Designing a minibinder for a bacterial DUF6876 domain-containing protein

Target, a DUF6876 domain-containing protein: MTPEAKAAYIQGELRNYCGTETWFRHQLFRKYLYTEGVQFLAEEAGAYWLLEKILSNQILPELKDEGFQLWKLTVDEDKKATLTCDNGNGEVIYTETIDYTDFPLQKITFYFTDGVLLLPSEY

Starting binder: GKEEEEELRNFLKEVDPSSLENFDYLKKNGFVRKLKRMLRTYLELKAKGVKDKAEVYKEIMLNGLKAMSPSDFPLEKVSEEEKEETKKRVRQ

This is the structural model for those sequences.
């Protein structure tokens, strides 16, 4: 499968998740949950590391008291990425650069609220 | 050793008490490579004199996960009861 076909497949399937399906407990950060749509993304995009990055940051002072978090990963043509979190009001409260990733999409958005990581379509 | 492992456990308890359940779960279920990497990361950062406990915790957890393979992480489904209780806390 070409990289473009893989990206299109993943993006097409993501639209089908509405949050009523099975949820999962994160194996390391066990107080946090994720939805079936997030699990599909993590599996198909090889992105369990991205879930790990988002959840590991929840201990940081700037994040632990935020009731709603919008997480975005953007990947440029040099395979460098930027991971950001904003508070849902346009204020960016966390930024990290990633020197290299083979993540197949140019961008992905997650919401994190009340200990659950979910896709916008599942909110 | 055991003394160093107990030191790590106490650090995790201090920074994030919920991580004790994670740590104990990993030990009980035989995730030896992950635990070993977490311990190594803790000891290396301690030796470097890193003082920010939140950053040390973050690195321990991230580096522990680098030893994972897909077979090391079976999916754990959440019961419908827990899912519904969680939805009550999500007020959107």
């Amino acid at each position: 499968m070409t990289p473009e076909a893989k990206a299109a497949y993943i993006q097409g399937e993501l639209r089908n998740y509405c949050g009523t399906e099975t949820w999962f407990r994160h194996q390391l950060f066990r107080k946090y949950l994720y939805t079936e749509g997030v699990q599909f993304l993590a599996e198909e995009a090889g992105a369990y590391w991205l879930l790990e990055k988002i959840l590991s940051n929840q201990i940081l002072p700037e994040l632990k008291d935020e009731g709603f978090q919008l997480w975005k990963l953007t990947v440029d043509e040099d395979k460098k990425a930027t991971l950001t979190c904003d508070n849902g009001n346009g204020e960016v409260i966390y930024t990290e650069t990633i020197d290299y990733t083979d993540f197949p999409l140019q961008k992905i958005t997650f919401y994190f609220t009340d200990g659950v990581l979910l896709l916008p379509s599942e909110y | 050793g055991k003394e160093e492992e107990e030191e790590l456990r106490n650090f995790l308890k201090e920074v994030d008490p919920s991580s004790l359940e994670n740590f104990d779960y990993l030990k009980k279920n035989g995730f030896v490579r992950k635990l070993k990497r977490m311990l190594r990361t803790y000891l290396e950062l301690k030796a470097k004199g890193v003082k920010d406990k939140a950053e040390v915790y973050k690195e321990i957890m991230l580096n522990g996960l680098k030893a994972m393979s897909p077979s090391d992480f079976p999916l754990e489904k959440v019961s419908e009861e827990e899912k519904e209780e969680t939805k009550k806390r999500v007020r959107q």

All structures and binding outcomes here come from computation, and none has been measured.

Trial 1. N22D replaces binder Asn22, a helix residue that hydrogen-bonds to the backbone of target Leu28 and Arg30. Once it is introduced, the predicted interaction stays about the same, so the starting design stands. Asp22 keeps the Arg30 bond and trades the other for contact with target Phe29, apparently an even exchange.

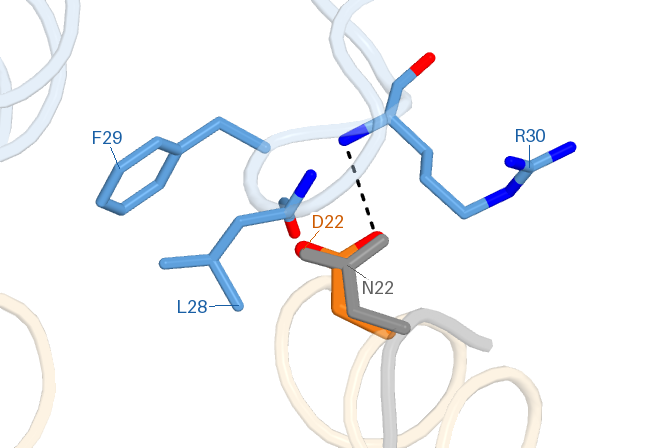
N22D beside target Leu28, Phe29 and Arg30, with the old side chain gray, the new one orange and target residues blue. Here and below, any dashes link polar atoms that lie close in one sampled model; a bond that most other predictions lack is treated as absent in the text.

Trial 2. S18D changes a helical serine lying against target Lys31. For this variant, predicted affinity holds steady, and the replacement is not kept. Asp18 forms a salt bridge with that lysine, but surface charge pairs often gain little over contact with water.

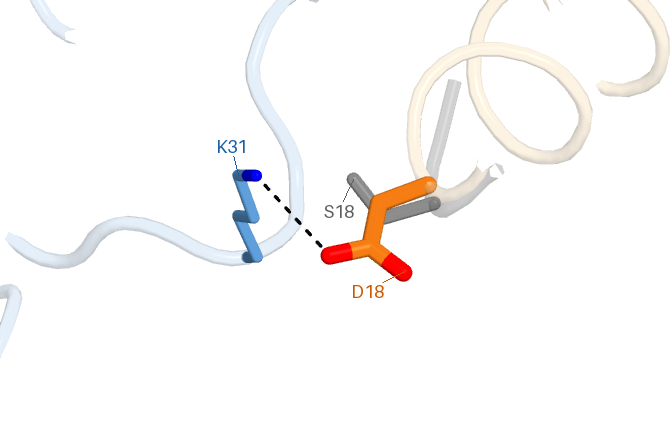
S18D with target Lys31.

Trial 3. F73S removes a binder loop's aromatic ring from beside target Gln27. Against the target, this form is predicted to perform far worse than the best design so far. No reliable bound arrangement emerges, suggesting that the ring supports the interface or the loop's shape.

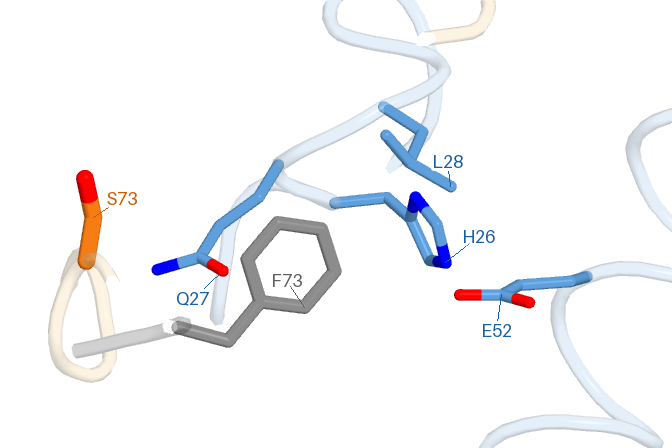
F73S near target His26, Gln27, Leu28 and Glu52.

Trial 4. K87M alters a lysine in the binder's last helix that rests on target Trp23. Under this replacement, modelled binding is essentially unaffected, and Lys87 stays. Methionine touches target Trp23 and Gly19, so a long uncharged chain seems to serve equally well.

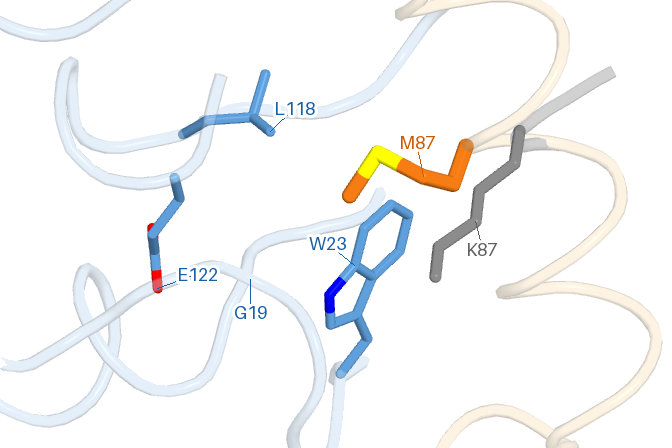
K87M with target Gly19, Trp23, Leu118 and Glu122.

Trial 5. P74H replaces a loop proline that only grazes target Gln27. With histidine introduced, the predicted interaction weakens. His74 hydrogen-bonds to Gln27, but binder Asn22 loses its bonds to the target backbone. Proline's rigidity may be worth more than the added polar contact.

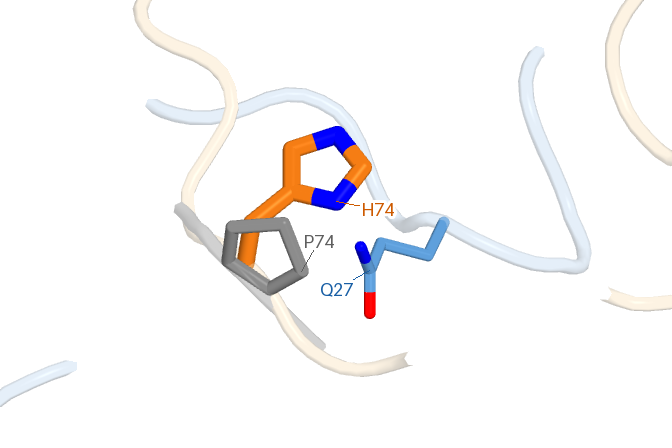
P74H beside target Gln27.

Trial 6. K58R, L65A and E82D come together, all in binder helices. Lys58 hydrogen-bonds to target Asn57 and Tyr94, Leu65 touches target Leu28 and Glu52, and Glu82 pairs with target Arg25. Predicted affinity improves, making this the best design so far. Arg58 lies along target Ser56, Asn57 and Leu60, while the shorter Ala65 and Asp82 hardly reach their partners. Arginine's broader contact may help, but no replacement can be credited individually.

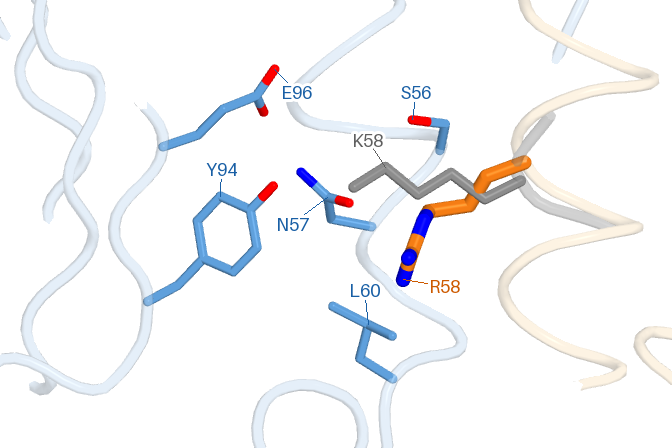
K58R with target Ser56, Asn57, Leu60 and Tyr94.

Trial 7. L62E puts an acid where binder Leu62 sits against a target helix at Glu52, Lys53 and Ser56. This form is predicted to perform worse than the best design so far. Glu62 makes a salt bridge with Lys53 but abandons the other neighbours, so the charge pair probably cannot repay the lost packing.

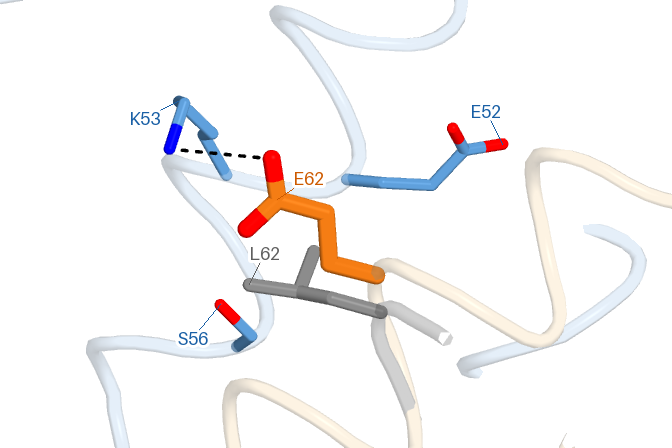
L62E facing target Glu52, Lys53 and Ser56.

Trial 8. L62K places a positive charge against the same target helix. Under this replacement, computed binding is worse. Lys62 finds no lasting contact. Since both charges fare poorly, the site likely prefers a nonpolar group against the hydrocarbon parts of the target's side chains.

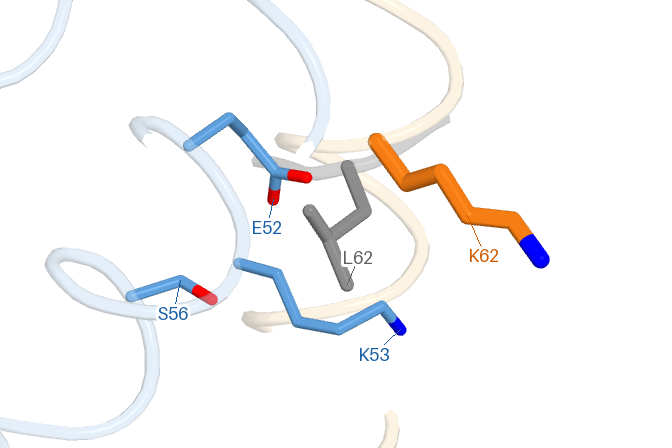
L62K facing target Glu52, Lys53 and Ser56.

Trial 9. K83P replaces a lysine in the last helix that lies on target Trp23 and hydrogen-bonds to the backbone of target Glu21. Once proline is introduced, the predicted interaction weakens. Pro83 makes no persistent target contact, presumably for lack of reach, and may also distort the helix.

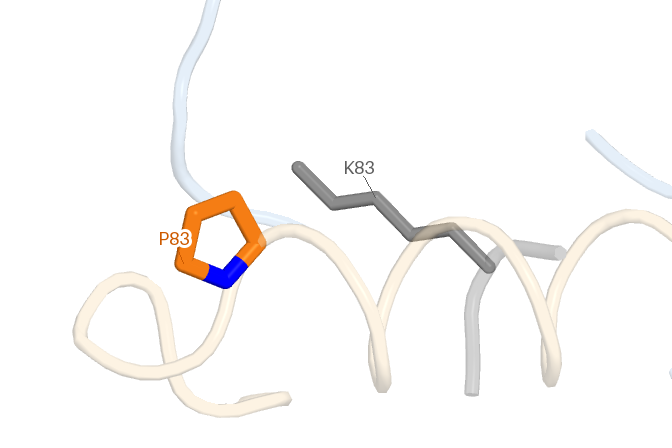
K83P with the old binder laid onto the new pose and no target residue close enough to draw.

Trial 10. N22E, Y57V and P70F are combined. Binder Asn22 bonds to the backbone of target Leu28, Tyr57 touches target Phe29 and Ile59, and Pro70 meets target Tyr48. For this variant, predicted affinity declines. Glu22 bonds to the backbone of target Arg30 instead, Val57 retains only Ile59, and Phe70 has no stable partner. Losing another loop proline could matter, though the effects cannot be separated.

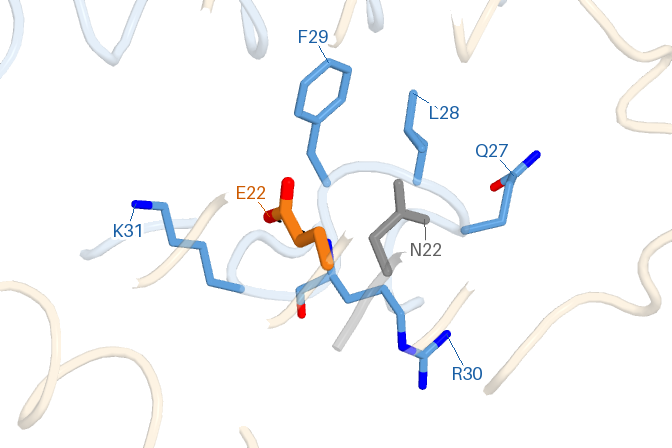
N22E beside target Leu28, Phe29 and Arg30.

Trial 11. E76I, K77Y and V90N arrive together. Binder Glu76 pairs backbone to backbone with target Arg25 and forms salt bridges with Arg25 and Arg30. Binder Lys77 touches target Thr22 and Phe24, and Val90 touches target Tyr32 and Asp114. This form is predicted to perform far worse, with no dependable docking. Removing the acid between the target's arginines is a plausible but unisolated cause.

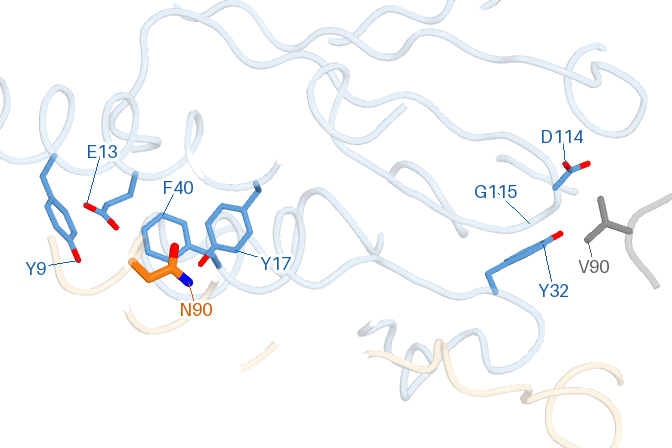
V90N near target Tyr32 and Asp114, with the variant laid onto the earlier design's pose.

Trial 12. K83F swaps the lysine spanning target Glu21 and Trp23 for an aromatic residue. Under this replacement, predicted binding is far worse. Phe83 touches target Glu21, Thr22 and Trp23 but cannot supply the hydrogen bond. The site seems to suit a flexible chain with a polar tip.

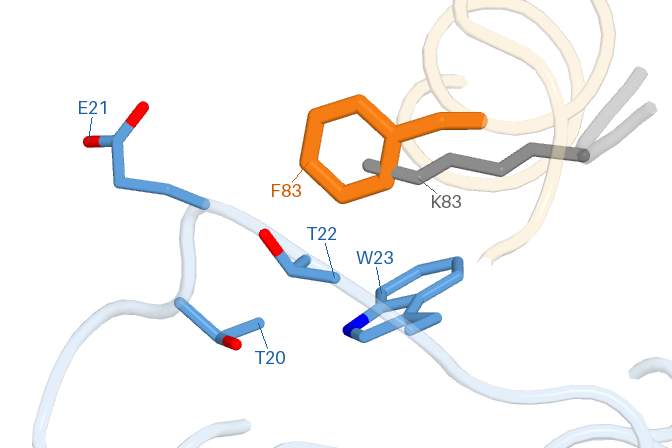
K83F near target Glu21, Thr22 and Trp23, with the old binder laid onto the new pose.

Trial 13. L75I and E76K accompany K83F. Binder Leu75 contacts target Phe24 and Gln39, Glu76 engages target Arg25 and Arg30, and Lys83 meets target Glu21 and Trp23. Once these are introduced, the predicted interaction weakens. Ile75 loses Gln39, Lys76 gives up the salt bridges and backbone pairing, and Phe83 lies against target Trp23, Leu33 and Val116. Charge repulsion at 76 seems likely, yet the decline is milder than with K83F alone, which the contacts do not clearly explain.

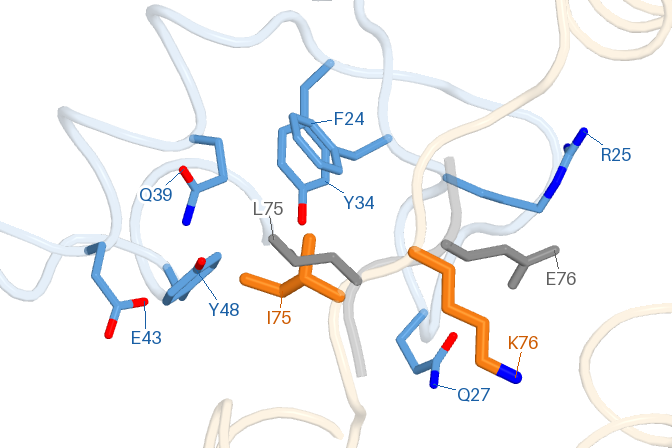
L75I and E76K with target Phe24, Arg25 and Gln39.

Trial 14. M61Q, F73W and K83H change binder residues touching target Phe29, Gln27 and the Glu21–Trp23 stretch, respectively. For this variant, predicted affinity falls sharply. Gln61 still meets Phe29, Trp73 adds target Leu28, and His83 keeps the Glu21 hydrogen bond. The contacts offer little explanation, but preserving that bond is evidently not enough here.

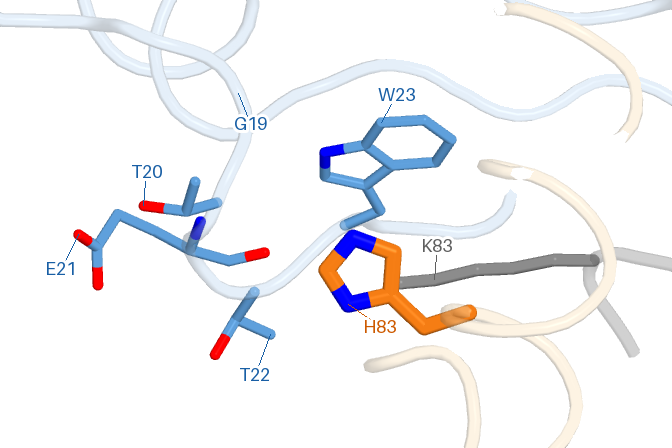
K83H near target Glu21 and Trp23, with the old binder laid onto the new pose.

Trial 15. N22D returns, now on the design carrying K58R, L65A and E82D, where binder Asn22 contacts only target Leu28. This form is predicted to perform far better and becomes the best design so far. Asp22 touches target Leu28, Phe29 and Arg30 and bonds to the Arg30 backbone. In trial 1 asparagine already reached Arg30, so the replacement may have more to restore here. A neutral replacement can deserve retesting after other positions change.

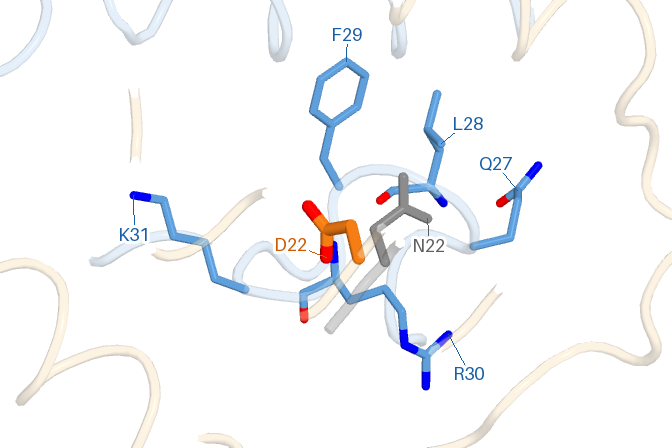
N22D beside target Leu28, Phe29 and Arg30.

Trial 16. L26Y, K83I and V90R are combined. Binder Leu26 just brushes target Leu28, Lys83 engages target Glu21 and Trp23, and Val90 rests against target Asp114. Under these replacements, modelled binding is far worse. Tyr26 hydrogen-bonds to the backbone of target Gln27 and Leu28, and Arg90 pairs with Asp114, but Ile83 loses the Glu21 bond. Earlier results make Lys83's removal the leading suspect, without proving it.

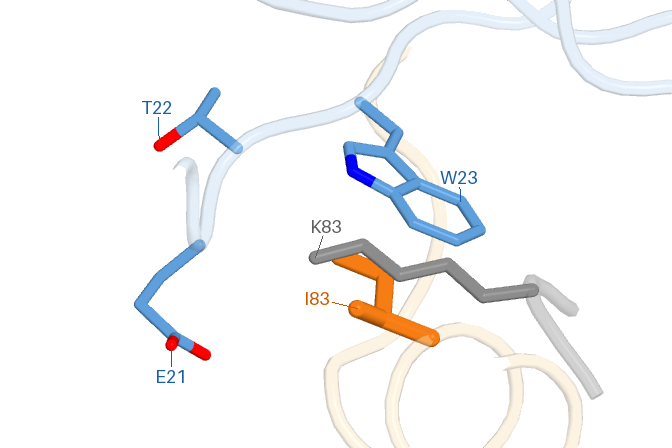
K83I near target Glu21, Thr22 and Trp23, with the old binder laid onto the new pose.

Trial 17. Y57A trims a helical tyrosine that contacts target Phe29 and Ile59. Once alanine is introduced, the predicted interaction strengthens, and the replacement is kept. Ala57 scarcely reaches Ile59, but binder Arg58 now does, and binder Ala54 meets target Pro61. Less bulk may let the helix settle more comfortably. Valine also reduced bulk in trial 10, but its companion replacements obscure its effect.

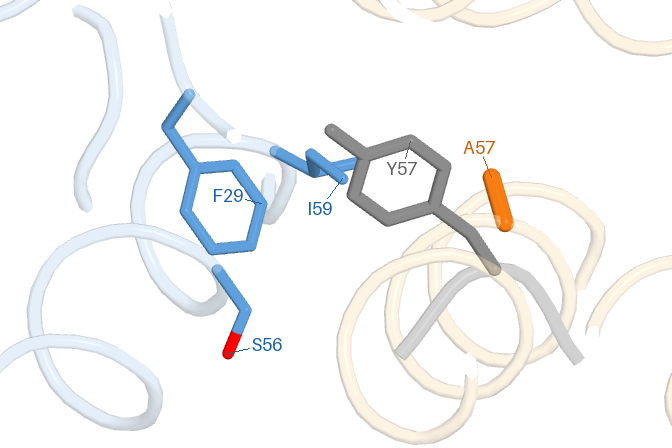
Y57A with target Phe29, Ser56 and Ile59.

The best design overall carries N22D, Y57A, K58R, L65A and E82D. It has a confidently modelled interface and is predicted to bind far better than the start.

Final binder: GKEEEEELRNFLKEVDPSSLEDFDYLKKNGFVRKLKRMLRTYLELKAKGVKDKAEVAREIMLNGAKAMSPSDFPLEKVSEEDKEETKKRVRQ

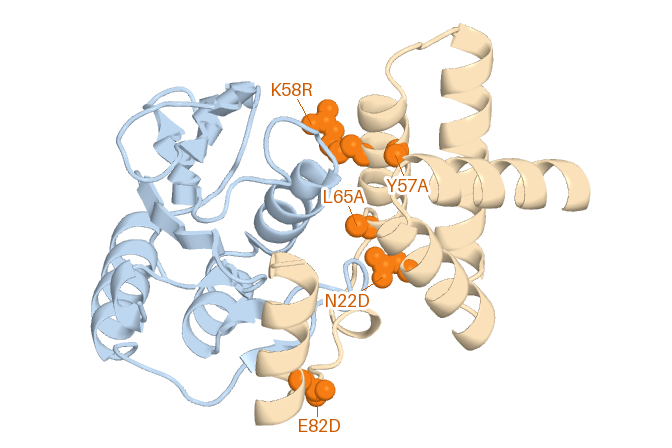
The whole final complex, with the target pale blue, the binder pale orange and side chains that differ from the start as orange spheres.

The predictions favor a binder that grips several neighbouring target surfaces. Along the target's Trp23–Arg25 strand, binder Glu76 and Val78 pair through their backbones, Leu75 covers target Phe24, and acids at 76 and 82 meet target Arg25. Beside the target's Gln27–Arg30 loop, the models favor Phe73 and Pro74, with aspartate at 22 once the other replacements are present. Against the target's Glu52–Ile59 stretch, they favor nonpolar Leu62 and a small residue at 57, while Arg58, supported only as part of a combination, hydrogen-bonds to target Asn57 and Tyr94. Position 83 does best as lysine, reaching across target Trp23 to the Glu21 backbone, as every variant without it is predicted to bind worse.

The same predictions argue against either charge at 62, serine at 73, histidine at 74, rigid or bulky residues at 83 and, less certainly, losing the acid at 76. A new salt bridge or hydrogen bond is no guarantee of better predicted binding, especially when it displaces existing packing.